Nanobody swaps against a bacterial DUF86 domain-containing protein

The nanobody covers a mostly helical surface of this bacterial DUF86 domain-containing protein, where acidic and basic side chains mingle with hydrophobic ones beside a short loop. Nothing here has been made or assayed: structures and binding effects alike are computed predictions.

Target sequence: MLPEDKDAGFLWDIREASLDIIEFTSGRTFNEFESNKMVRFAVERQILVIGEAAKGISSALKVKTPGIPWGAIIAQRNILAHEYGEILVERVWRVAKDNIPELLKQIEPFIPDMPE

Starting nanobody: QVQLQESGGGLVMTGGSLRLSCAVSGRISSRLIVAWFRQAPGKEREFVSGMLWIVTITYSADSVKDRFTISRDKTKNTVYLQMNSLKPEDTAVYYCAATNKPYRIRNLTEEKFTYWGQGTQVTVSS

Structure prediction before any mutation:
Amino acid sequence: MLPEDKDAGFLWDIREASLDIIEFTSGRTFNEFESNKMVRFAVERQILVIGEAAKGISSALKVKTPGIPWGAIIAQRNILAHEYGEILVERVWRVAKDNIPELLKQIEPFIPDMPE
Amino acid sequence: QVQLQESGGGLVMTGGSLRLSCAVSGRISSRLIVAWFRQAPGKEREFVSGMLWIVTITYSADSVKDRFTISRDKTKNTVYLQMNSLKPEDTAVYYCAATNKPYRIRNLTEEKFTYWGQGTQVTVSS
């Protein structure tokens, strides 16, 4: 089994987690996000999922997608391990509102149809 | 359940422009894809343009990609098709369609869509 044989699953994981983050933050202000621990934890969880899936993406696909910042995507997970309080909340919010929609647009052309 | 209502069709001269609207109501999931299809007399219904609702990711058929633009207004729950530089071969009934299934925005075919509007006629005259 070649590493790129698993890329489809990882791309779908990134897509689904990205859509969750967009849904969870849609229509909210930063202050509303900051005051809602359940939403924050849900977004943080999905950022973790994205980082783990990105680690699984094959070198072959990464070479074919030079515009996608795979290293930065993976590194977003590490921020969750080290930052707490207000700084973490602002960082998570910026990732959710700025980075995640762009990531979704960048990966969409490479996502295969789900096999039956 | 998703309900779709098209409007904005009509008669227009070659080279003209028209904007179609598709009002979307009912259960809108975060995975909703909305697309425009068209059917000319005696022809199969063909994909025109589609988009992922929650984020503006779009794809259009090669035959129209330089002239037609799909967009949406979340406050009005409406999807638009802006049609520019219209040609007689664009004459067709235009249908709005939707699916909540998690398809990619490329390779959209009519059997992937669960919900359909009634269609709106666009006629492009010489």
């Amino acid at each position: 089994m070649l590493p790129e044989d698993k890329d489809a699953g990882f791309l779908w994981d990134i897509r689904e987690a990205s859509l969750d983050i967009i849904e969870f933050t849609s229509g909210r202000t930063f202050n509303e996000f900051e005051s809602n621990k359940m939403v924050r934890f849900a977004v943080e969880r999905q950022i973790l999922v994205i980082g783990e899936a990105a680690k699984g993406i094959s070198s072959a696909l990464k070479v074919k997608t030079p515009g996608i910042p795979w290293g930065a995507i993976i590194a977003q997970r590490n921020i969750l391990a080290h930052e707490y309080g207000e700084i973490l909340v602002e960082r998570v919010w910026r990732v959710a509102k700025d980075n995640i929609p762009e990531l979704l647009k960048q990966i969409e052309p490479f996502i295969p149809d789900m096999p039956e | 359940q998703v309900q779709l209502q098209e409007s904005g069709g009509g008669l227009v001269m070659t080279g003209g422009s028209l904007r179609l609207s598709c009002a979307v109501s009912g259960r809108i999931s975060s995975r909703l894809i909305v697309a425009w299809f068209r059917q000319a007399p005696g022809k199969e219904r063909e994909f025109v343009s589609g988009m992922l609702w929650i984020v503006t990711i779009t794809y259009s058929a090669d035959s129209v990609k330089d002239r037609f633009t799909i967009s949406r207004d979340k406050t009005k729950n409406t999807v638009y098709l802006q049609m520019n530089s219209l040609k007689p071969e664009d004459t067709a009934v235009y249908y709005c369609a939707a699916t909540n299934k998690p398809y990619r925005i490329r390779n959209l075919t009519e059997e992937k869509f669960t919900y359909w509007g009634q269609g709106t006629q666009v006629t492009v005259s010489s």

Numbering is sequential along each chain, without an antibody scheme. One part of the site runs from target W12 to S26, the other from target P101 to D113. Every swap is in the nanobody, and each candidate is built on and compared with the baseline, the best design so far.

1. Q: What does S30N in CDR1 do? A: The candidate is predicted to bind worse. Binder S30 hydrogen-bonds to and rests against target E23. Asparagine can also donate a hydrogen bond, but its extra bulk may not fit; the model cannot place this candidate reliably.

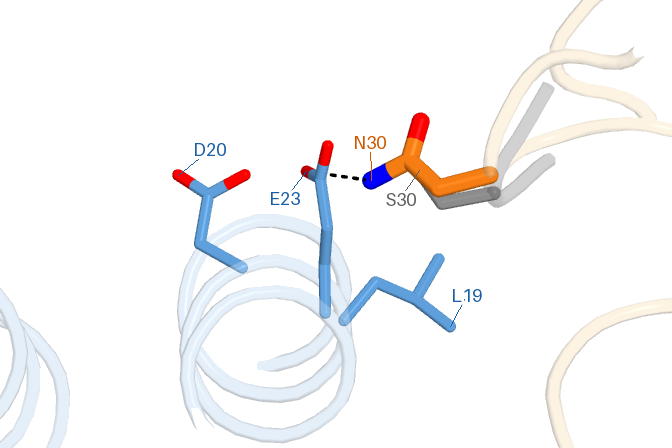
S30N near target L19, D20 and E23, with the old side chain gray, the new one orange and target residues blue. In every panel, a dashed line is a polar contact in that particular model; the discussion ignores those that don't recur across predictions.

2. Q: How do P102R and R104Y in CDR3 fare? A: Predicted binding is worse. Binder P102 lies against target W12, while R104 hydrogen-bonds to the backbone of target P109 and I111. Tyrosine lacks arginine's spread of hydrogen-bond donors, but with the new arrangement uncertain, neither swap can be singled out.

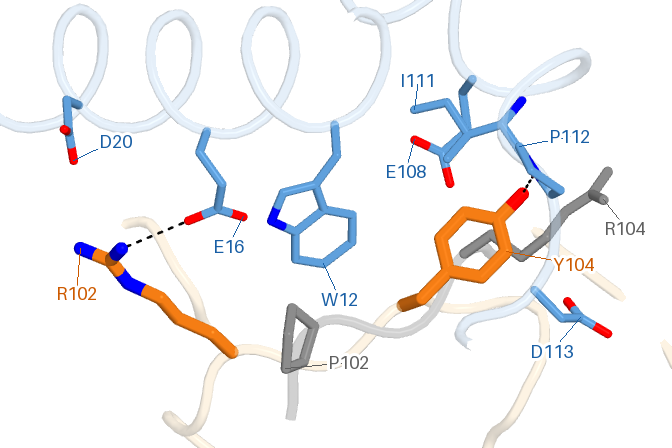
R104Y and P102R with target W12, E108, I111, D113 and nearby residues.

3. Q: What about T56I in CDR2 with Y103P, R106H and N107E in CDR3? A: The set is expected to bind worse. Binder Y103 makes a backbone hydrogen bond to target R15, R106 leans on target P109, and T56 and N107 only graze the surface. No dependable complex emerges. Proline might distort the loop, and glutamate might repel target D113.

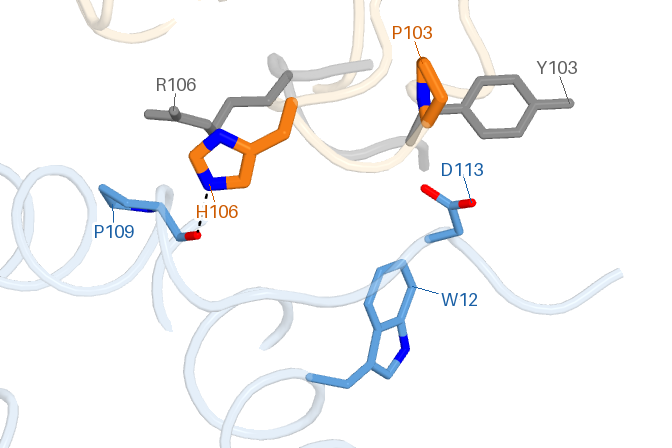
Y103P and R106H with target W12, P109 and D113.

4. Q: What follows from I54P in CDR2 and R106Y in CDR3? A: The prediction is worse binding. Binder I54 sits against target I22 and E23, and R106 against target P109. Proline's shorter reach could weaken the packing, though the candidate's position is too uncertain to confirm it.

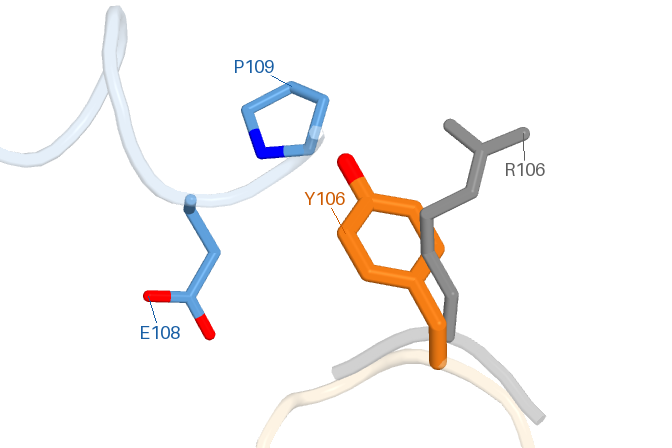
R106Y beside target E108 and P109.

5. Q: What happens with S30H, R31N, I54W and R104Y, spanning all three CDRs? A: This combination is predicted to bind worse. Binder R31 forms salt bridges with target E16, D20 and E23, which neutral asparagine cannot reproduce. The other swaps put rings at existing contact points. Without a trustworthy model, the cause stays unresolved.

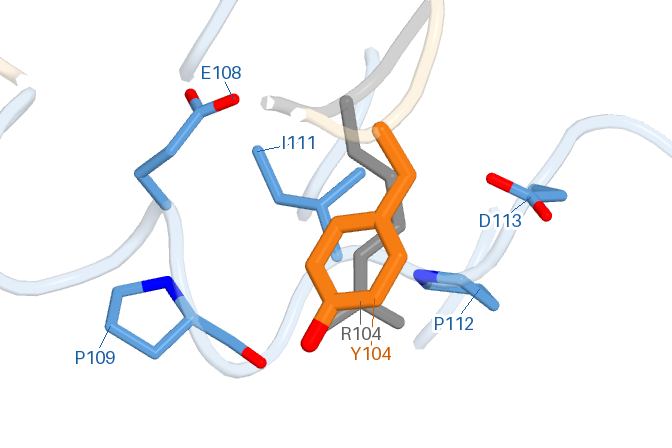
R104Y laid onto the earlier design's pose, with target E108, P109 and I111 to D113.

6. Q: What is the effect of K112R in CDR3? A: Predicted binding is about the same, and the swap is not kept. Binder K112 just brushes target D113, whereas arginine forms a salt bridge with it. Competition from water may leave that pairing with little net value.

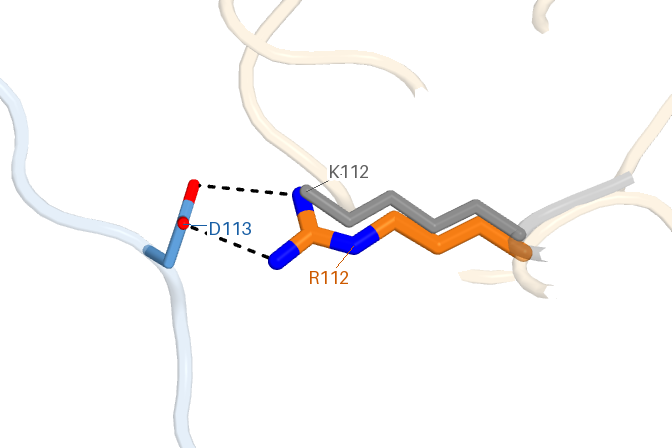
K112R beside target D113.

7. Q: How does R31I in CDR1 do alongside N107T in CDR3? A: It is expected to bind worse. Isoleucine cannot replace binder R31's charge pairing with target E16, D20 and E23, while N107 hardly reaches target D113. Losing the arginine therefore seems the likelier cause, although the new complex is poorly defined.

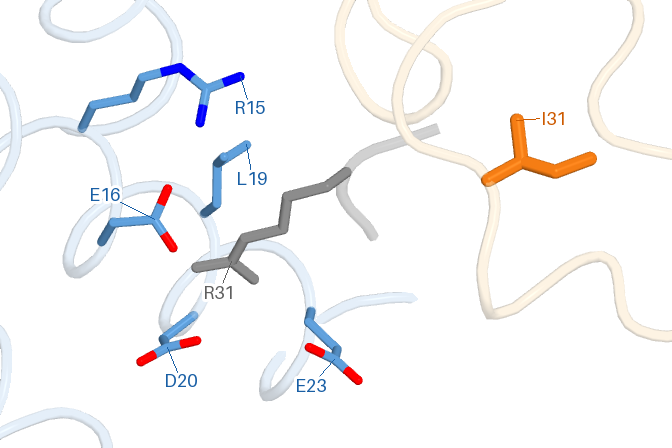
R31I laid onto the earlier design's pose, with target R15, E16, L19, D20 and E23.

8. Q: What does R104N in CDR3 do? A: It is predicted to bind better and becomes the baseline. Arginine's hydrogen bonds to the backbone of target P109 and I111 give way to asparagine's bonds to target D113 and the P112 backbone; packing on target I111 remains. Binder R106 gains hydrogen bonds to the backbone of target E108 and I111, and binder N107 bonds to target D113, while binder I105 loses its hold on target E108. The shorter side chain seems to let CDR3 resettle.

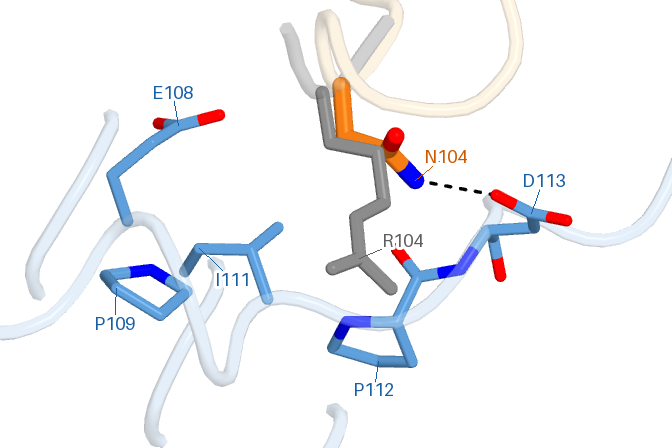
R104N with target E108, P109, I111, P112 and D113.

9. Q: What comes of S30P in CDR1 with Y103I and N104D in CDR3? A: The candidate is predicted to bind far worse. Binder N104 hydrogen-bonds to target D113 and the P112 backbone; aspartate would bring a like charge and no donor. Proline also removes binder S30's hydroxyl. These are possibilities only, since no reliable placement is found.

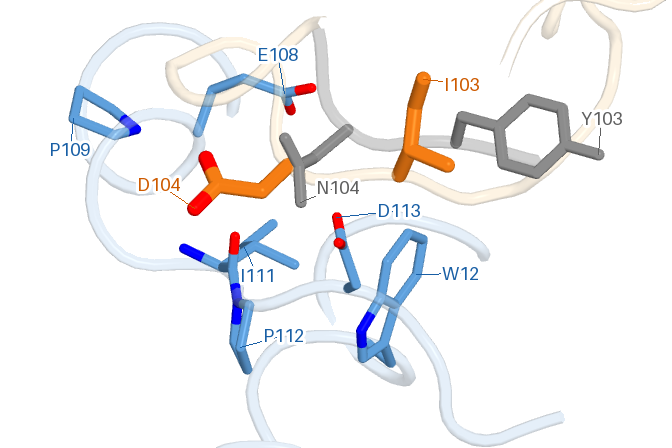
N104D and Y103I with target W12, P112, D113 and nearby residues.

10. Q: And Y103F with I105T, both in CDR3? A: Worse binding is expected, and the binder's placement becomes doubtful. Binder Y103 bonds to target R15 through its backbone, which phenylalanine shares, and I105 scarcely meets target E108. The contacts do not explain this result.

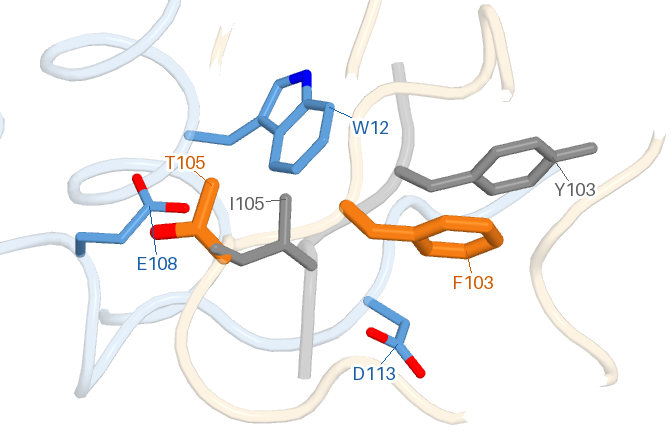
Y103F and I105T with target W12, E108 and D113.

11. Q: How do S29T and S30A in CDR1 fare with T114D in CDR3? A: They are predicted to bind better, and all enter the baseline. Binder A30 gives up serine's hydrogen bond to target E23 but packs against both target L19 and E23. Positions 29 and 114 make no lasting contact before or after. A small nonpolar group plausibly suits the leucine, though the credit cannot be divided.

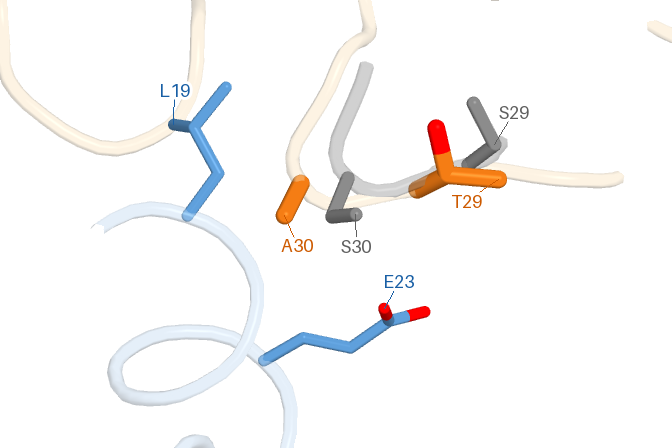
S30A and S29T with target L19 and E23.

12. Q: What do R106K and N107S in CDR3 do? A: The pair is predicted to bind worse. Binder K106 still lies against target P109 but lacks arginine's hydrogen bonds to the backbone of target E108 and I111. Binder S107 keeps the bond to target D113, with less packing. Arginine's branched tip may span backbone groups that lysine cannot.

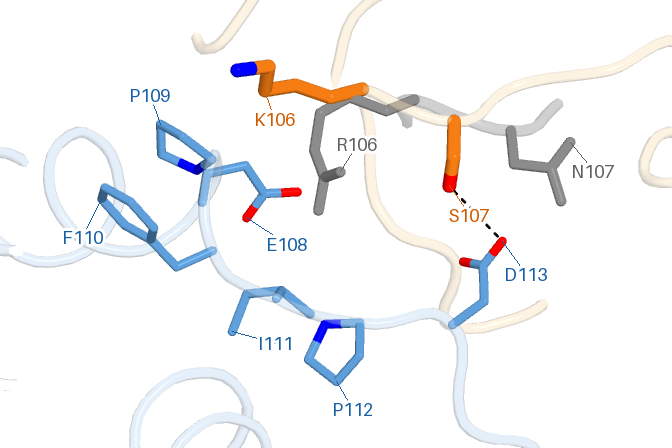
R106K and N107S with target E108 through D113.

13. Q: What about I54M and T56D in CDR2 with N104L and N107S in CDR3? A: Predicted binding is better, and this becomes the baseline. Binder L104 trades asparagine's hydrogen bonds for packing against target W12, R15, I111 and D113. Binder M54 keeps target I22 and reaches S26, and binder A30 gains a backbone bond to target E23. Binder S107 still bonds to target D113, while position 56 still only skims target K105. Broader nonpolar contact may account for the gain, but no swap is isolated.

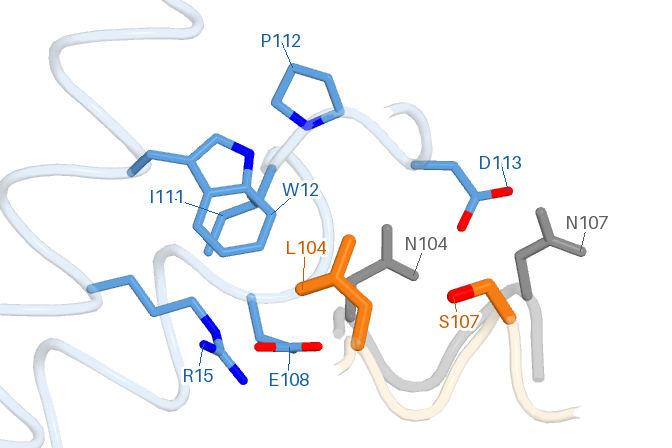
N104L and N107S with target W12, R15, E108 and I111 to D113.

14. Q: What is the effect of I105V and F113A in CDR3? A: The candidate is expected to bind better, so both join the baseline. Binder position 105 loses its faint touch on target E108, binder position 113 has no persistent contact either way, and binder L104 leaves target D113. No new contact explains the improvement; loop shape may be involved.

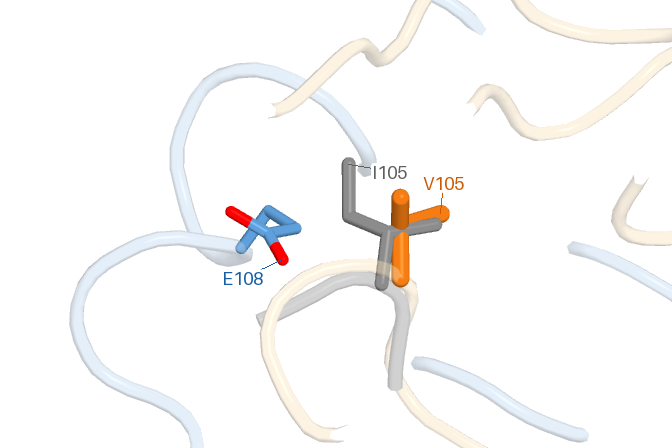
I105V beside target E108.

15. Q: How does D56Y in CDR2 do with L104W in CDR3? A: Far worse binding is predicted. Binder W104 retains target R15 and I111 but exchanges target W12 for the target's own L104 and E108. Binder P102 gains packing on target W12 and binder R106 a salt bridge with target D113, while Y56 remains marginal at target K105. Tryptophan may be too large to seat well despite the added contacts, though tyrosine could also contribute.

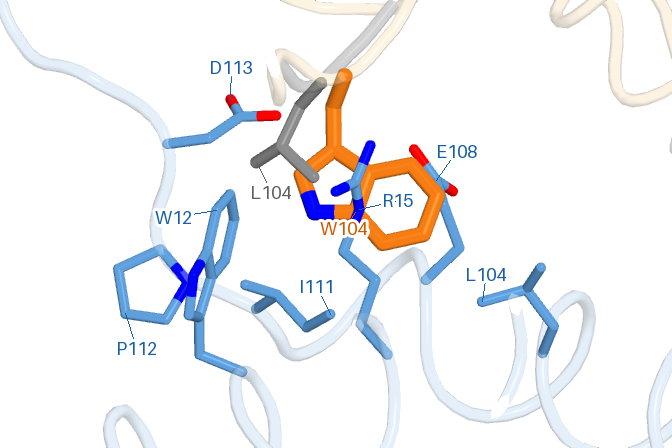
L104W with target W12, R15, L104, E108 and I111 to D113.

16. Q: What does R31K in CDR1 do? A: It is predicted to bind worse. Binder R31 forms salt bridges with target E16 and D20, hydrogen-bonds to the E16 backbone and rests on target L19. Lysine keeps only a glancing contact with that leucine. Positive charge alone appears insufficient without arginine's reach and flat, donor-rich tip.

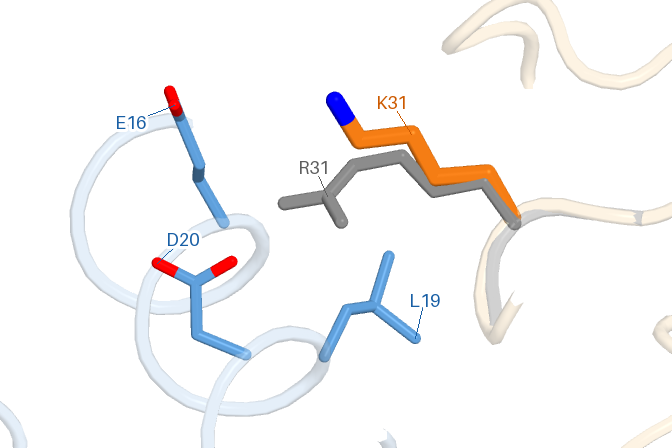
R31K with target E16, L19 and D20.

The best design overall is candidate 14, carrying S29T, S30A, I54M, T56D, R104L, I105V, N107S, F113A and T114D. Its interface is confidently modelled, and it is predicted to bind far better than the start.

Final nanobody: QVQLQESGGGLVMTGGSLRLSCAVSGRITARLIVAWFRQAPGKEREFVSGMLWMVDITYSADSVKDRFTISRDKTKNTVYLQMNSLKPEDTAVYYCAATNKPYLVRSLTEEKADYWGQGTQVTVSS

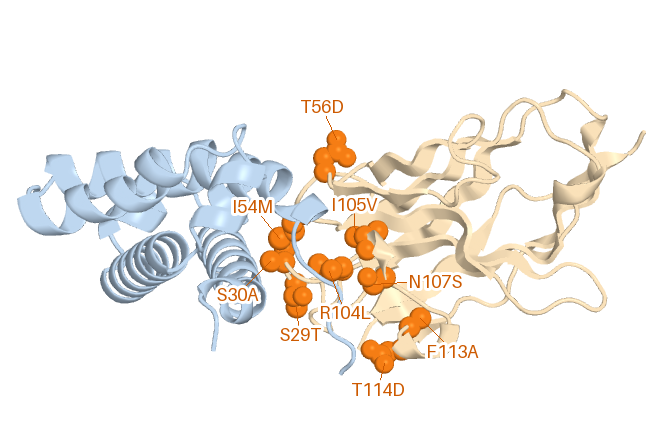
The final complex, with the target pale blue, the binder pale orange and side chains that differ from the start as orange spheres.

What does this target want? The predictions favor arginine at binder position 31, facing target E16 and D20, and at 106, engaging target E108 and the I111 backbone. They favor a small residue at binder 30 against target L19, I22 and E23, and a medium-sized hydrophobic one at binder 104 among target W12, R15 and I111. Binder M54 covers target I22 and S26, binder V55 and I57 supply nonpolar contact around target K105, and a small polar residue at binder 107 hydrogen-bonds to target D113. Binder Y103, which bonds to target R15 through its backbone, is safest retained.

The predictions disfavor lysine at binder 31 and larger side chains at 30. On evidence from combined swaps only, they also disfavor lysine at 106, aromatic or acidic residues at 104, and new prolines at contact positions.